# Nanobody replacements against ThiS

The target is the bacterial thiamine biosynthesis protein ThiS.

Target sequence: MISVRINGEQKTIEQSNVAELIEALGYAPDKVAVECNMVILGRNLWSGTTLRDGDILEIIGFVGGG

Starting nanobody, numbered sequentially along the chain: EVQLVESGGGLVQAGGSLRLSCAASGFTGIVVLTTWYRQAPGKEREWVAAIDDDGDIIYADSVKGRFTISRDNSKNTVYLQMNSLKPEDTAVYYCNVQELGPSGDQNSYWGQGTQVTVSS

Predicted structure:
């Protein structure tokens, strides 16, 4: 288990990559963008992006095309 | 060889406009995301706008309503139209491209940047 910050809130998680985390949190993957450690991460890269202790994530909605 | 070339920067008075271009070439995989970042002296690099391969777009709150990102696939070029520029927009602007390579490798590429200076 690792500790990460998600949308300003510290959480302990079991997931190993960004795709697993987004699914576990219940987001629709086609409705959100992810910023990981100040970098926007393309959706096709989520499953190949390993989460690490201390990672900072912002989950951003694609509302209104922007 | 992957190349990203930013252009369109310059000196402009507050309230003015500039259009930045990020011309991309040499990719063998899928371009997943193109993001404009900026870095002002003494500050961390920050994202300002991104467009993905499906055409979905996000903007940072600080530029929303003033900046517009767009893509011309025929030229492999992503643009950033910057309107109503403020002195705080002064920075080196970088484009970043994320690629999913043919073997499934994830790659990230940066241009060398273009200076934008907004005088008051």
């Amino acid at each position: 288990m690792i500790s990460v910050r998600i949308n300003g809130e510290q959480k302990t998680i079991e997931q190993s990559n960004v795709a697993e985390l987004i699914e576990a949190l219940g987001y629709a993957p086609d409705k959100v963008a992810v910023e990981c450690n100040m970098v926007i991460l393309g959706r096709n890269l989520w499953s190949g992006t390993t989460l690490r202790d201390g990672d900072i994530l912002e989950i951003i909605g694609f509302v209104g095309g922007g | 060889e992957v190349q990203l070339v930013e252009s369109g920067g310059g000196l402009v008075q507050a309230g003015g406009s500039l259009r930045l271009s990020c011309a991309a070439s040499g990719f063998t995989g899928i371009v997943v995301l193109t993001t404009w970042y900026r870095q002002a002296p003494g500050k961390e690099r920050e994202w300002v706008a991104a467009i993905d391969d499906d055409g979905d777009i996000i903007y940072a709150d600080s530029v929303k309503g003033r900046f517009t990102i767009s893509r011309d696939n025929s030229k492999n070029t992503v643009y950033l139209q910057m309107n109503s520029l403020k002195p705080e927009d002064t920075a080196v602007y970088y484009c970043n491209v994320q690629e999913l390579g043919p073997s499934g490798d994830q790659n990230s590429y940066w241009g060398q940047g273009t200076q934008v200076t907004v005088s008051s």

Every structure and binding effect described here is a computed prediction, and none is a measurement.

## Around the target's Ile40 to Leu45 stretch

Step 1 makes the replacement Leu33Arg in CDR1, and predicted affinity is far lower than for the starting design, our incumbent. Binder Leu33 rests against target Ile40 and Gly42, whereas the arginine variant has no reliably modelled complex. A long, charged side chain probably suits this nonpolar patch poorly.

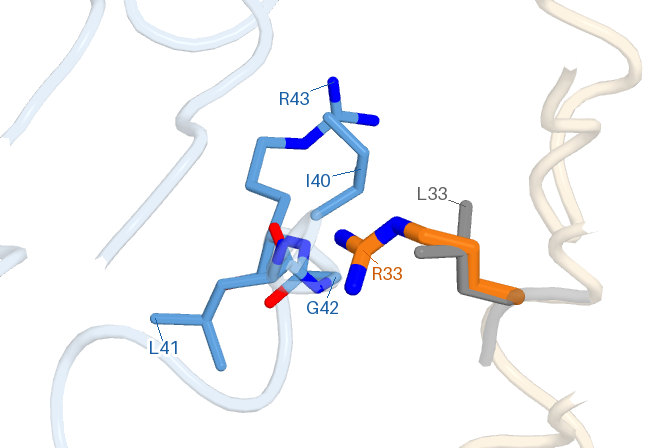
Leu33Arg overlaid on the earlier pose near target Ile40 to Arg43, with the old side chain gray, the new one orange and target residues blue. Dashes in these pictures mark polar contacts in a single prediction; the text goes by what most predictions agree on, which may be fewer bonds.

Step 2 tries Gln98Tyr in CDR3, which scores far below the incumbent. The glutamine hydrogen-bonds to the target backbone at Ile40 and Gly42 and lies against target Leu45. With tyrosine the binding arrangement is uncertain, plausibly because a rigid ring cannot reproduce the amide's bonding geometry.

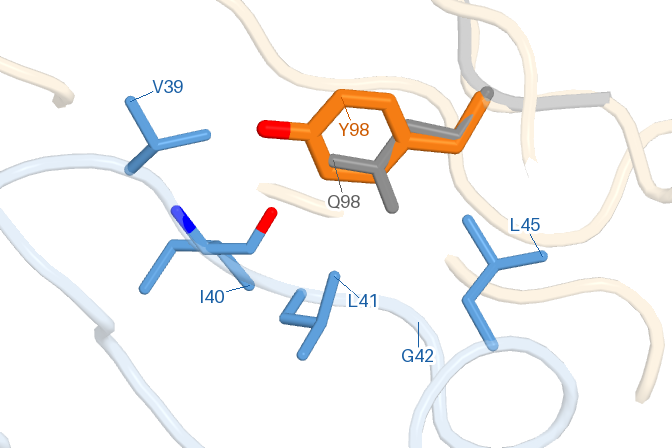
Gln98Tyr overlaid on the earlier pose, beside target Ile40, Gly42 and Leu45.

Step 3 pairs Ala50Lys in CDR2 with Gln98Met, and predicted binding is much weaker. No dependable pose emerges. Lysine adds bulk and charge where alanine just grazes target Ile40, while methionine is close to glutamine in size but lacks the amide that bonds to the target backbone. Either could be responsible.

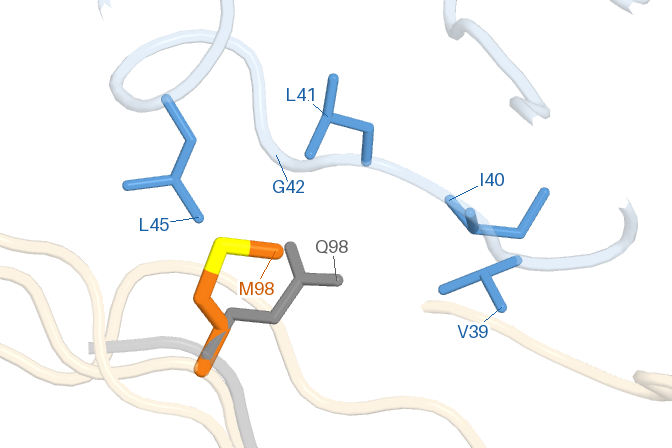
Gln98Met overlaid on the earlier pose, with target Val39 to Gly42 and Leu45.

In step 4, Val32Tyr in CDR1 is expected to hurt badly. The binder's valine fits against target Asn44 and Leu45, and the tyrosine variant cannot be placed with confidence. The ring may be too large for that space.

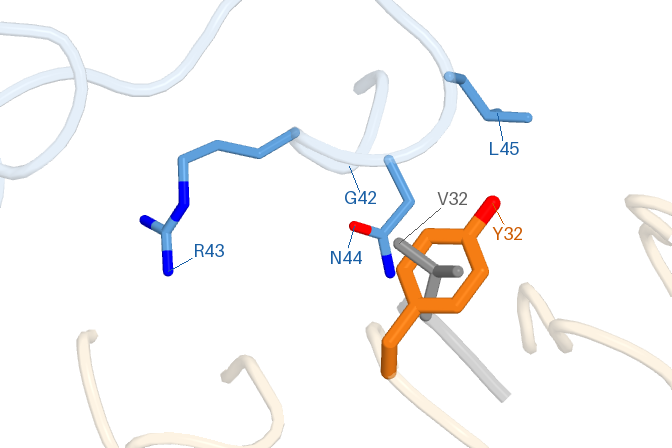
Val32Tyr beside target Gly42, Arg43, Asn44 and Leu45.

## The flanks of the interface

Step 5 tests Ile57Val in CDR2, and predicted binding is sharply reduced. The isoleucine only brushes target Phe62, Gly65 and Gly66, yet removing a methyl group leaves the complex unresolved. These light contacts do not explain so large an effect.

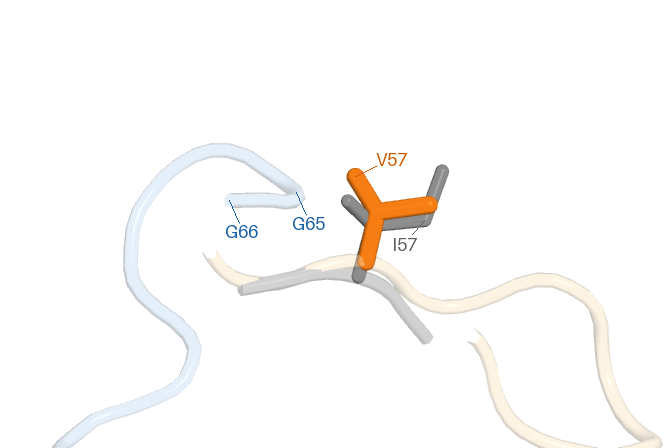
Ile57Val overlaid on the earlier pose, near target Gly65 and Gly66.

With Glu99Tyr in CDR3, step 6 scores far below the incumbent. The glutamate makes only glancing contact with target Leu45, and the tyrosine variant has no trustworthy pose. A change in loop shape is conceivable, but the contacts offer no explanation.

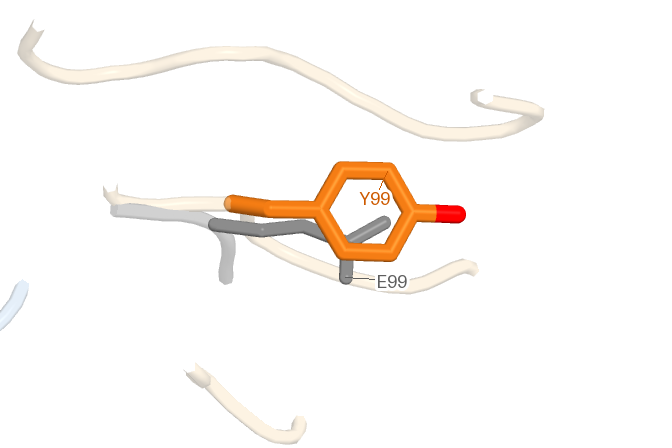
Glu99Tyr overlaid on the earlier pose, with no target residue close enough to draw.

Step 7 combines Ile57Ser and Ile58Met in CDR2, and predicted affinity is lower. Serine makes no consistent contact with the target. Binder Ile58 fills a hydrophobic patch of target Ala33, Ile40, Ile60 and Phe62, of which methionine retains only Ala33. Framework Trp47 also loses its hydrogen bond to target Glu35. Thinner packing is a likely cause, though the replacements cannot be judged separately.

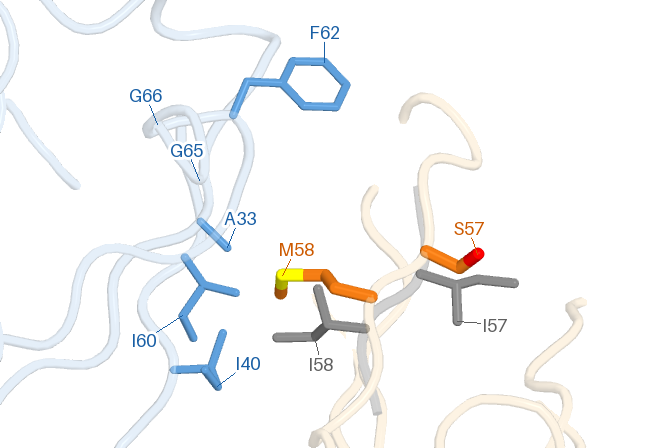
Ile57Ser and Ile58Met with target Ala33, Ile40, Ile60, Phe62, Gly65 and Gly66.

Step 8 brings Ile57Glu together with Gln106Thr in CDR3, and predicted binding is weaker. Glutamate remains peripheral, skimming target Phe62 and Val63. The shorter threonine still meets target Leu45 but gives up glutamine's hydrogen bond to that residue's backbone and its packing against target Gly48. Binder Asp56 gains a salt bridge to target Arg43 and contact with Gly66, apparently too little to compensate. The starting design remains the incumbent.

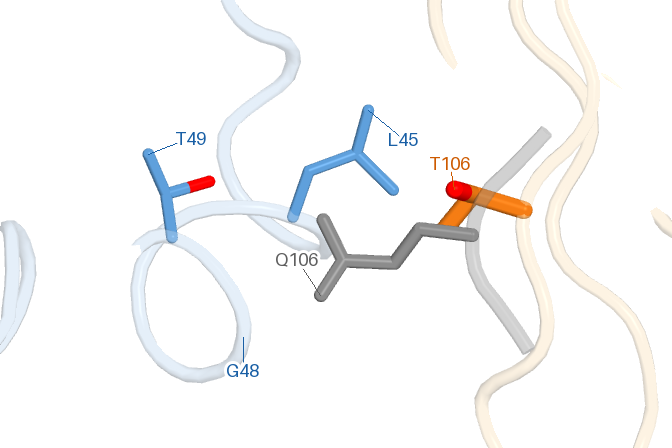
Gln106Thr beside target Leu45, Gly48 and Thr49.

## CDR2 opposite target Arg43 and Asn44

Step 9 makes Asp54Tyr, and predicted affinity is higher. The aspartate forms a salt bridge with target Arg43; tyrosine instead lies against that arginine and hydrogen-bonds to target Asn44. Binder Asp56 now forms a salt bridge with Arg43, so the design seems to gain packing while keeping a charge partner for the arginine. This variant becomes the incumbent.

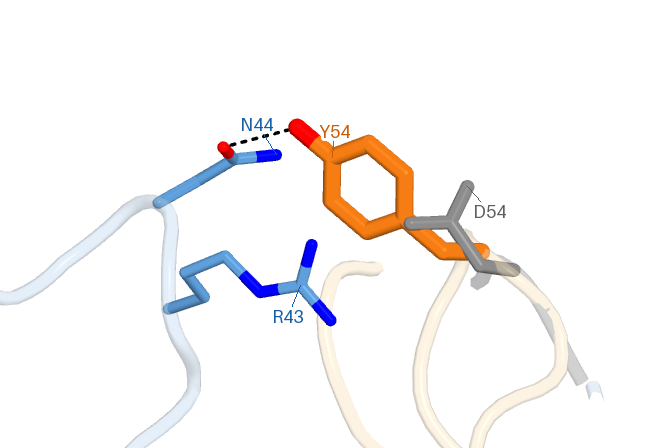
Asp54Tyr with target Arg43 and Asn44.

Step 10 follows with Tyr54Leu, which is expected to hurt. Leucine hardly reaches target Arg43 and cannot hydrogen-bond to Asn44 through its side chain. Hydrophobicity alone appears insufficient: a flat ring suits arginine's planar charged group, and a hydroxyl suits asparagine's amide. Tyr54 stays.

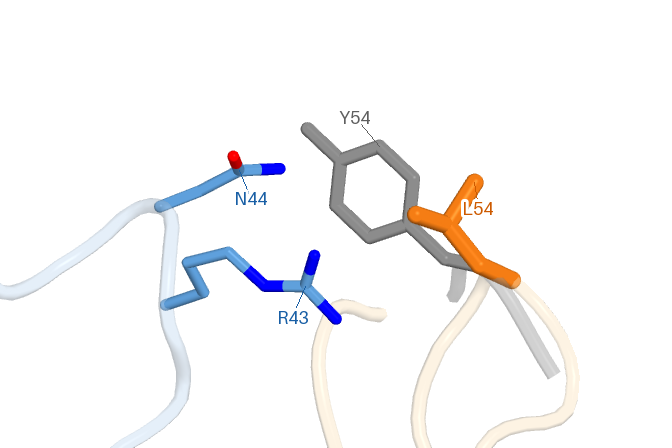
Tyr54Leu with target Arg43 and Asn44.

At step 11 the replacement is Asp53Glu, and predicted binding is improved. Both acids hydrogen-bond to target Asn44, so the contacts alone do not account for the gain. The extra methylene may let that bond form with less strain. Glu53 joins Tyr54 in the incumbent.

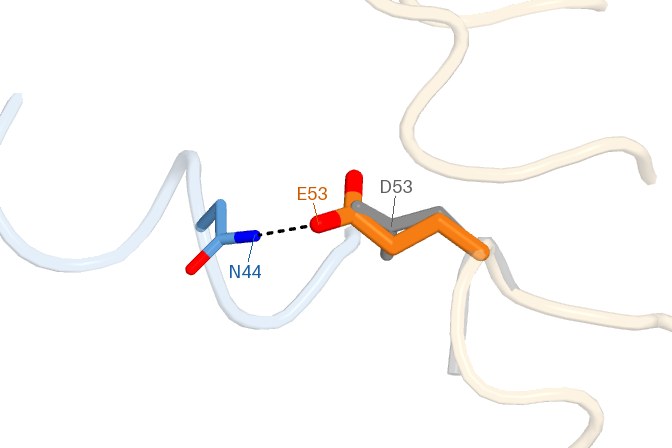
Asp53Glu beside target Asn44.

## The binder's loops along target Ile40 to Asn44

Step 12 tries Val32Gly, which scores below the incumbent. The binder's valine now packs against target Gly42, Asn44 and Leu45, while glycine keeps only a faint contact with Asn44. Binder Glu53 and Tyr54 lose their hydrogen bonds to Asn44, and Trp47 its packing against target Glu35. Taken with Val32Tyr, this suggests a closely sized space where valine also steadies neighbouring contacts.

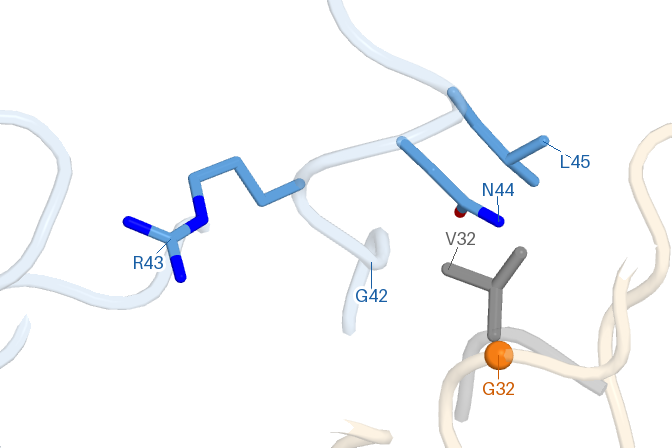
Val32Gly beside target Gly42 to Leu45.

In step 13, Asp52Lys in CDR2 leaves predicted binding far weaker. The aspartate forms a salt bridge with target Arg43, and reversing its charge yields no convincing complex. Repulsion between lysine and arginine is a reasonable inference.

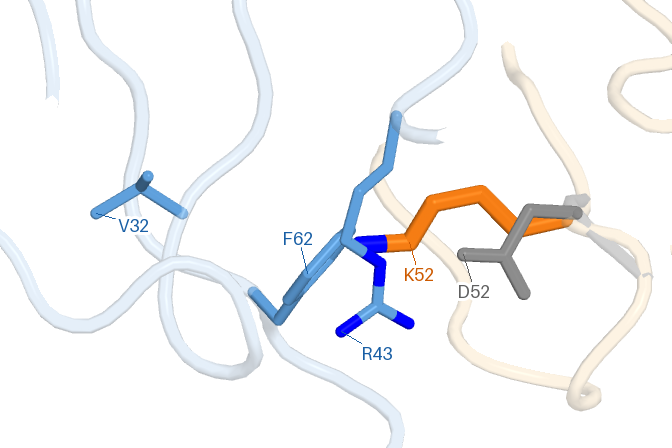
Asp52Lys overlaid on the earlier pose, near target Val32, Arg43 and Phe62.

Step 14 joins Tyr54Trp with Gln98Gly, and predicted affinity is much lower. The pose becomes uncertain. Tryptophan is aromatic but larger than tyrosine and lacks its hydroxyl, while glycine removes the side chain that bonds to the target backbone at Ile40 and Gly42. The latter loss fits the other Gln98 variants, but tryptophan's share is unknown.

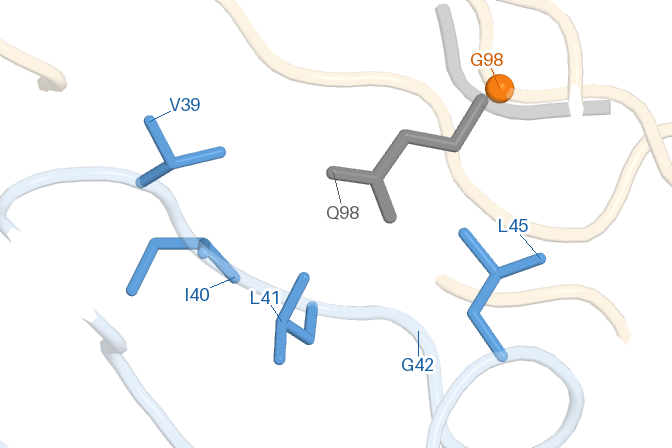
Gln98Gly with target Val39 to Gly42 and Leu45.

Step 15 tests Ala50Arg, and predicted binding is greatly reduced. Alanine sits just within reach of target Ile40, and with arginine no reliable placement is found. Like the earlier lysine variant, this suggests little room for a long cation beside the hydrophobic patch.

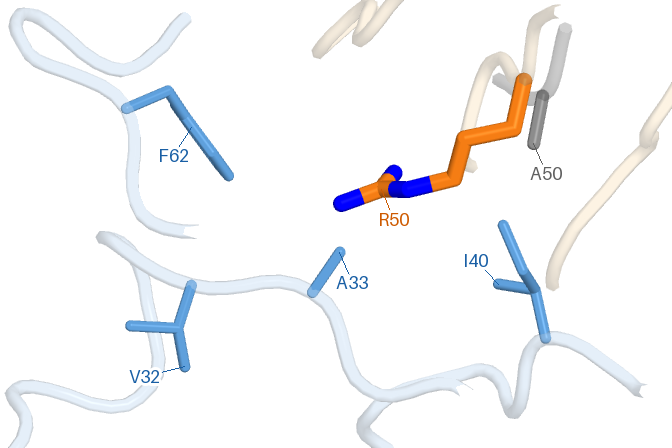
Ala50Arg near target Val32, Ala33, Ile40 and Phe62.

Step 16 combines Leu33Ile in CDR1 with Asp56Gly in CDR2, and predicted binding is stronger. Isoleucine keeps the contact with target Gly42 but leaves Ile40, against which binder Thr35 now packs. Glycine only grazes target Phe62, giving up aspartate's packing there, its salt bridge to Arg43 and its hydrogen bond to the Gly66 backbone. Binder Ile57 gains packing against target Val63.

Other polar links also go: binder Asp52 to target Arg43, Tyr54 to Asn44, and Gln106 to Thr49. Perhaps a more flexible CDR2 settles closer to Val63 and outweighs these losses, but neither replacement can be credited alone. Both enter the incumbent.

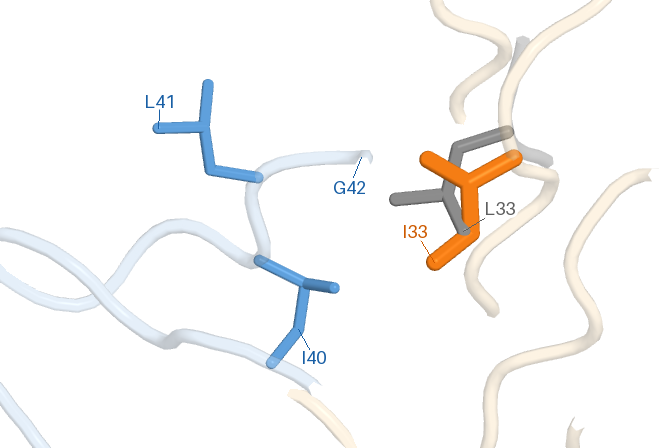
Leu33Ile beside target Ile40, Leu41 and Gly42.

## Target Leu45, Phe62 and Val63

Step 17 pairs Ile57Val with Gln106Ile and scores far below the incumbent. Valine preserves the backbone-to-backbone hydrogen bond that Ile57 now makes with target Val63, but loses the packing. Isoleucine at 106 still touches target Leu45, without glutamine's bond to its backbone or the contact with Gly48. Binder Leu100 also comes away from Leu45. Both flanks seem to loosen, and either replacement may contribute.

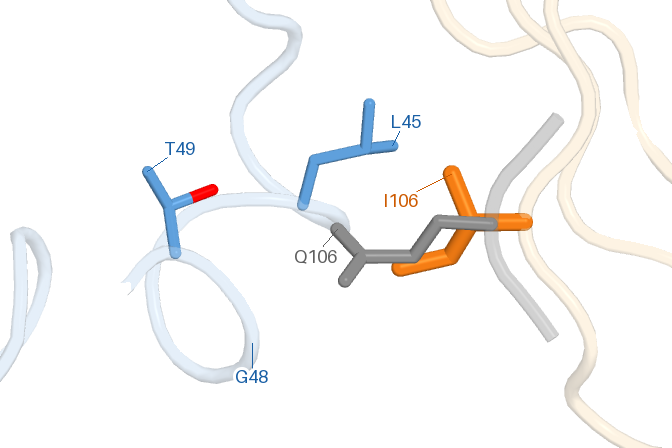
Gln106Ile beside target Leu45, Gly48 and Thr49.

Step 18 makes Val32Ile and Gly56Arg, and predicted affinity is far lower. Isoleucine keeps valine's packing against target Gly42, Asn44 and Leu45. Arginine lies against target Asp30 and Phe62 and hydrogen-bonds to the Asp30 backbone, but brings positive charge close to target Arg43, which binder Tyr54 no longer packs against. Repulsion is a plausible cause, although a cost from the larger isoleucine cannot be excluded.

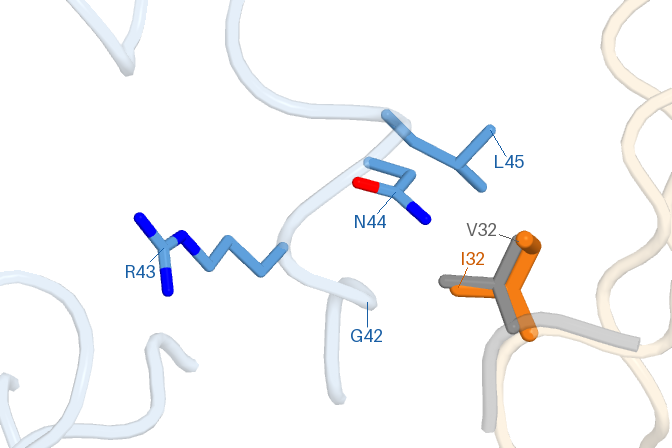
Val32Ile beside target Gly42 to Leu45.

## What ThiS wants from a binder

The best design is the incumbent from step 16, carrying Leu33Ile, Asp53Glu, Asp54Tyr and Asp56Gly. Its predicted affinity is far higher than the starting design's, and its interface is modelled with confidence.

Final sequence: EVQLVESGGGLVQAGGSLRLSCAASGFTGIVVITTWYRQAPGKEREWVAAIDEYGGIIYADSVKGRFTISRDNSKNTVYLQMNSLKPEDTAVYYCNVQELGPSGDQNSYWGQGTQVTVSS

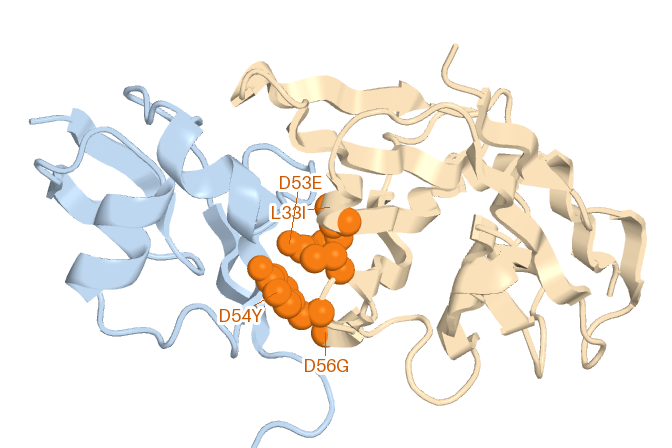
The final complex, with the target pale blue, the binder pale orange and the side chains that differ from the start as orange spheres.

The predictions favor hydrophobic cover for target Ala33, Ile40, Ile60 and Phe62, supplied chiefly by binder Ile58 and Trp47, whose indole also hydrogen-bonds to target Glu35. Binder Ile57 and Tyr59 extend the packing to target Val63.

Along target Ile40 to Leu45, they favor backbone hydrogen bonds from binder Tyr37, Gln98 and Gln106, surrounded by modestly sized side chains: Val32, Ile33, Thr35 and Leu100. Opposite target Arg43 and Asn44, the preferred combination is tyrosine at binder position 54 and glutamate at 53. Glycine at 56 is supported only together with Ile33.

The predictions argue against positive charge at binder positions 33, 50 and 52, and probably 56, against much more or less bulk at 32, and against giving up either glutamine. Light contact is no guarantee that a position is free to change, as binder Ile57 and Glu99 show.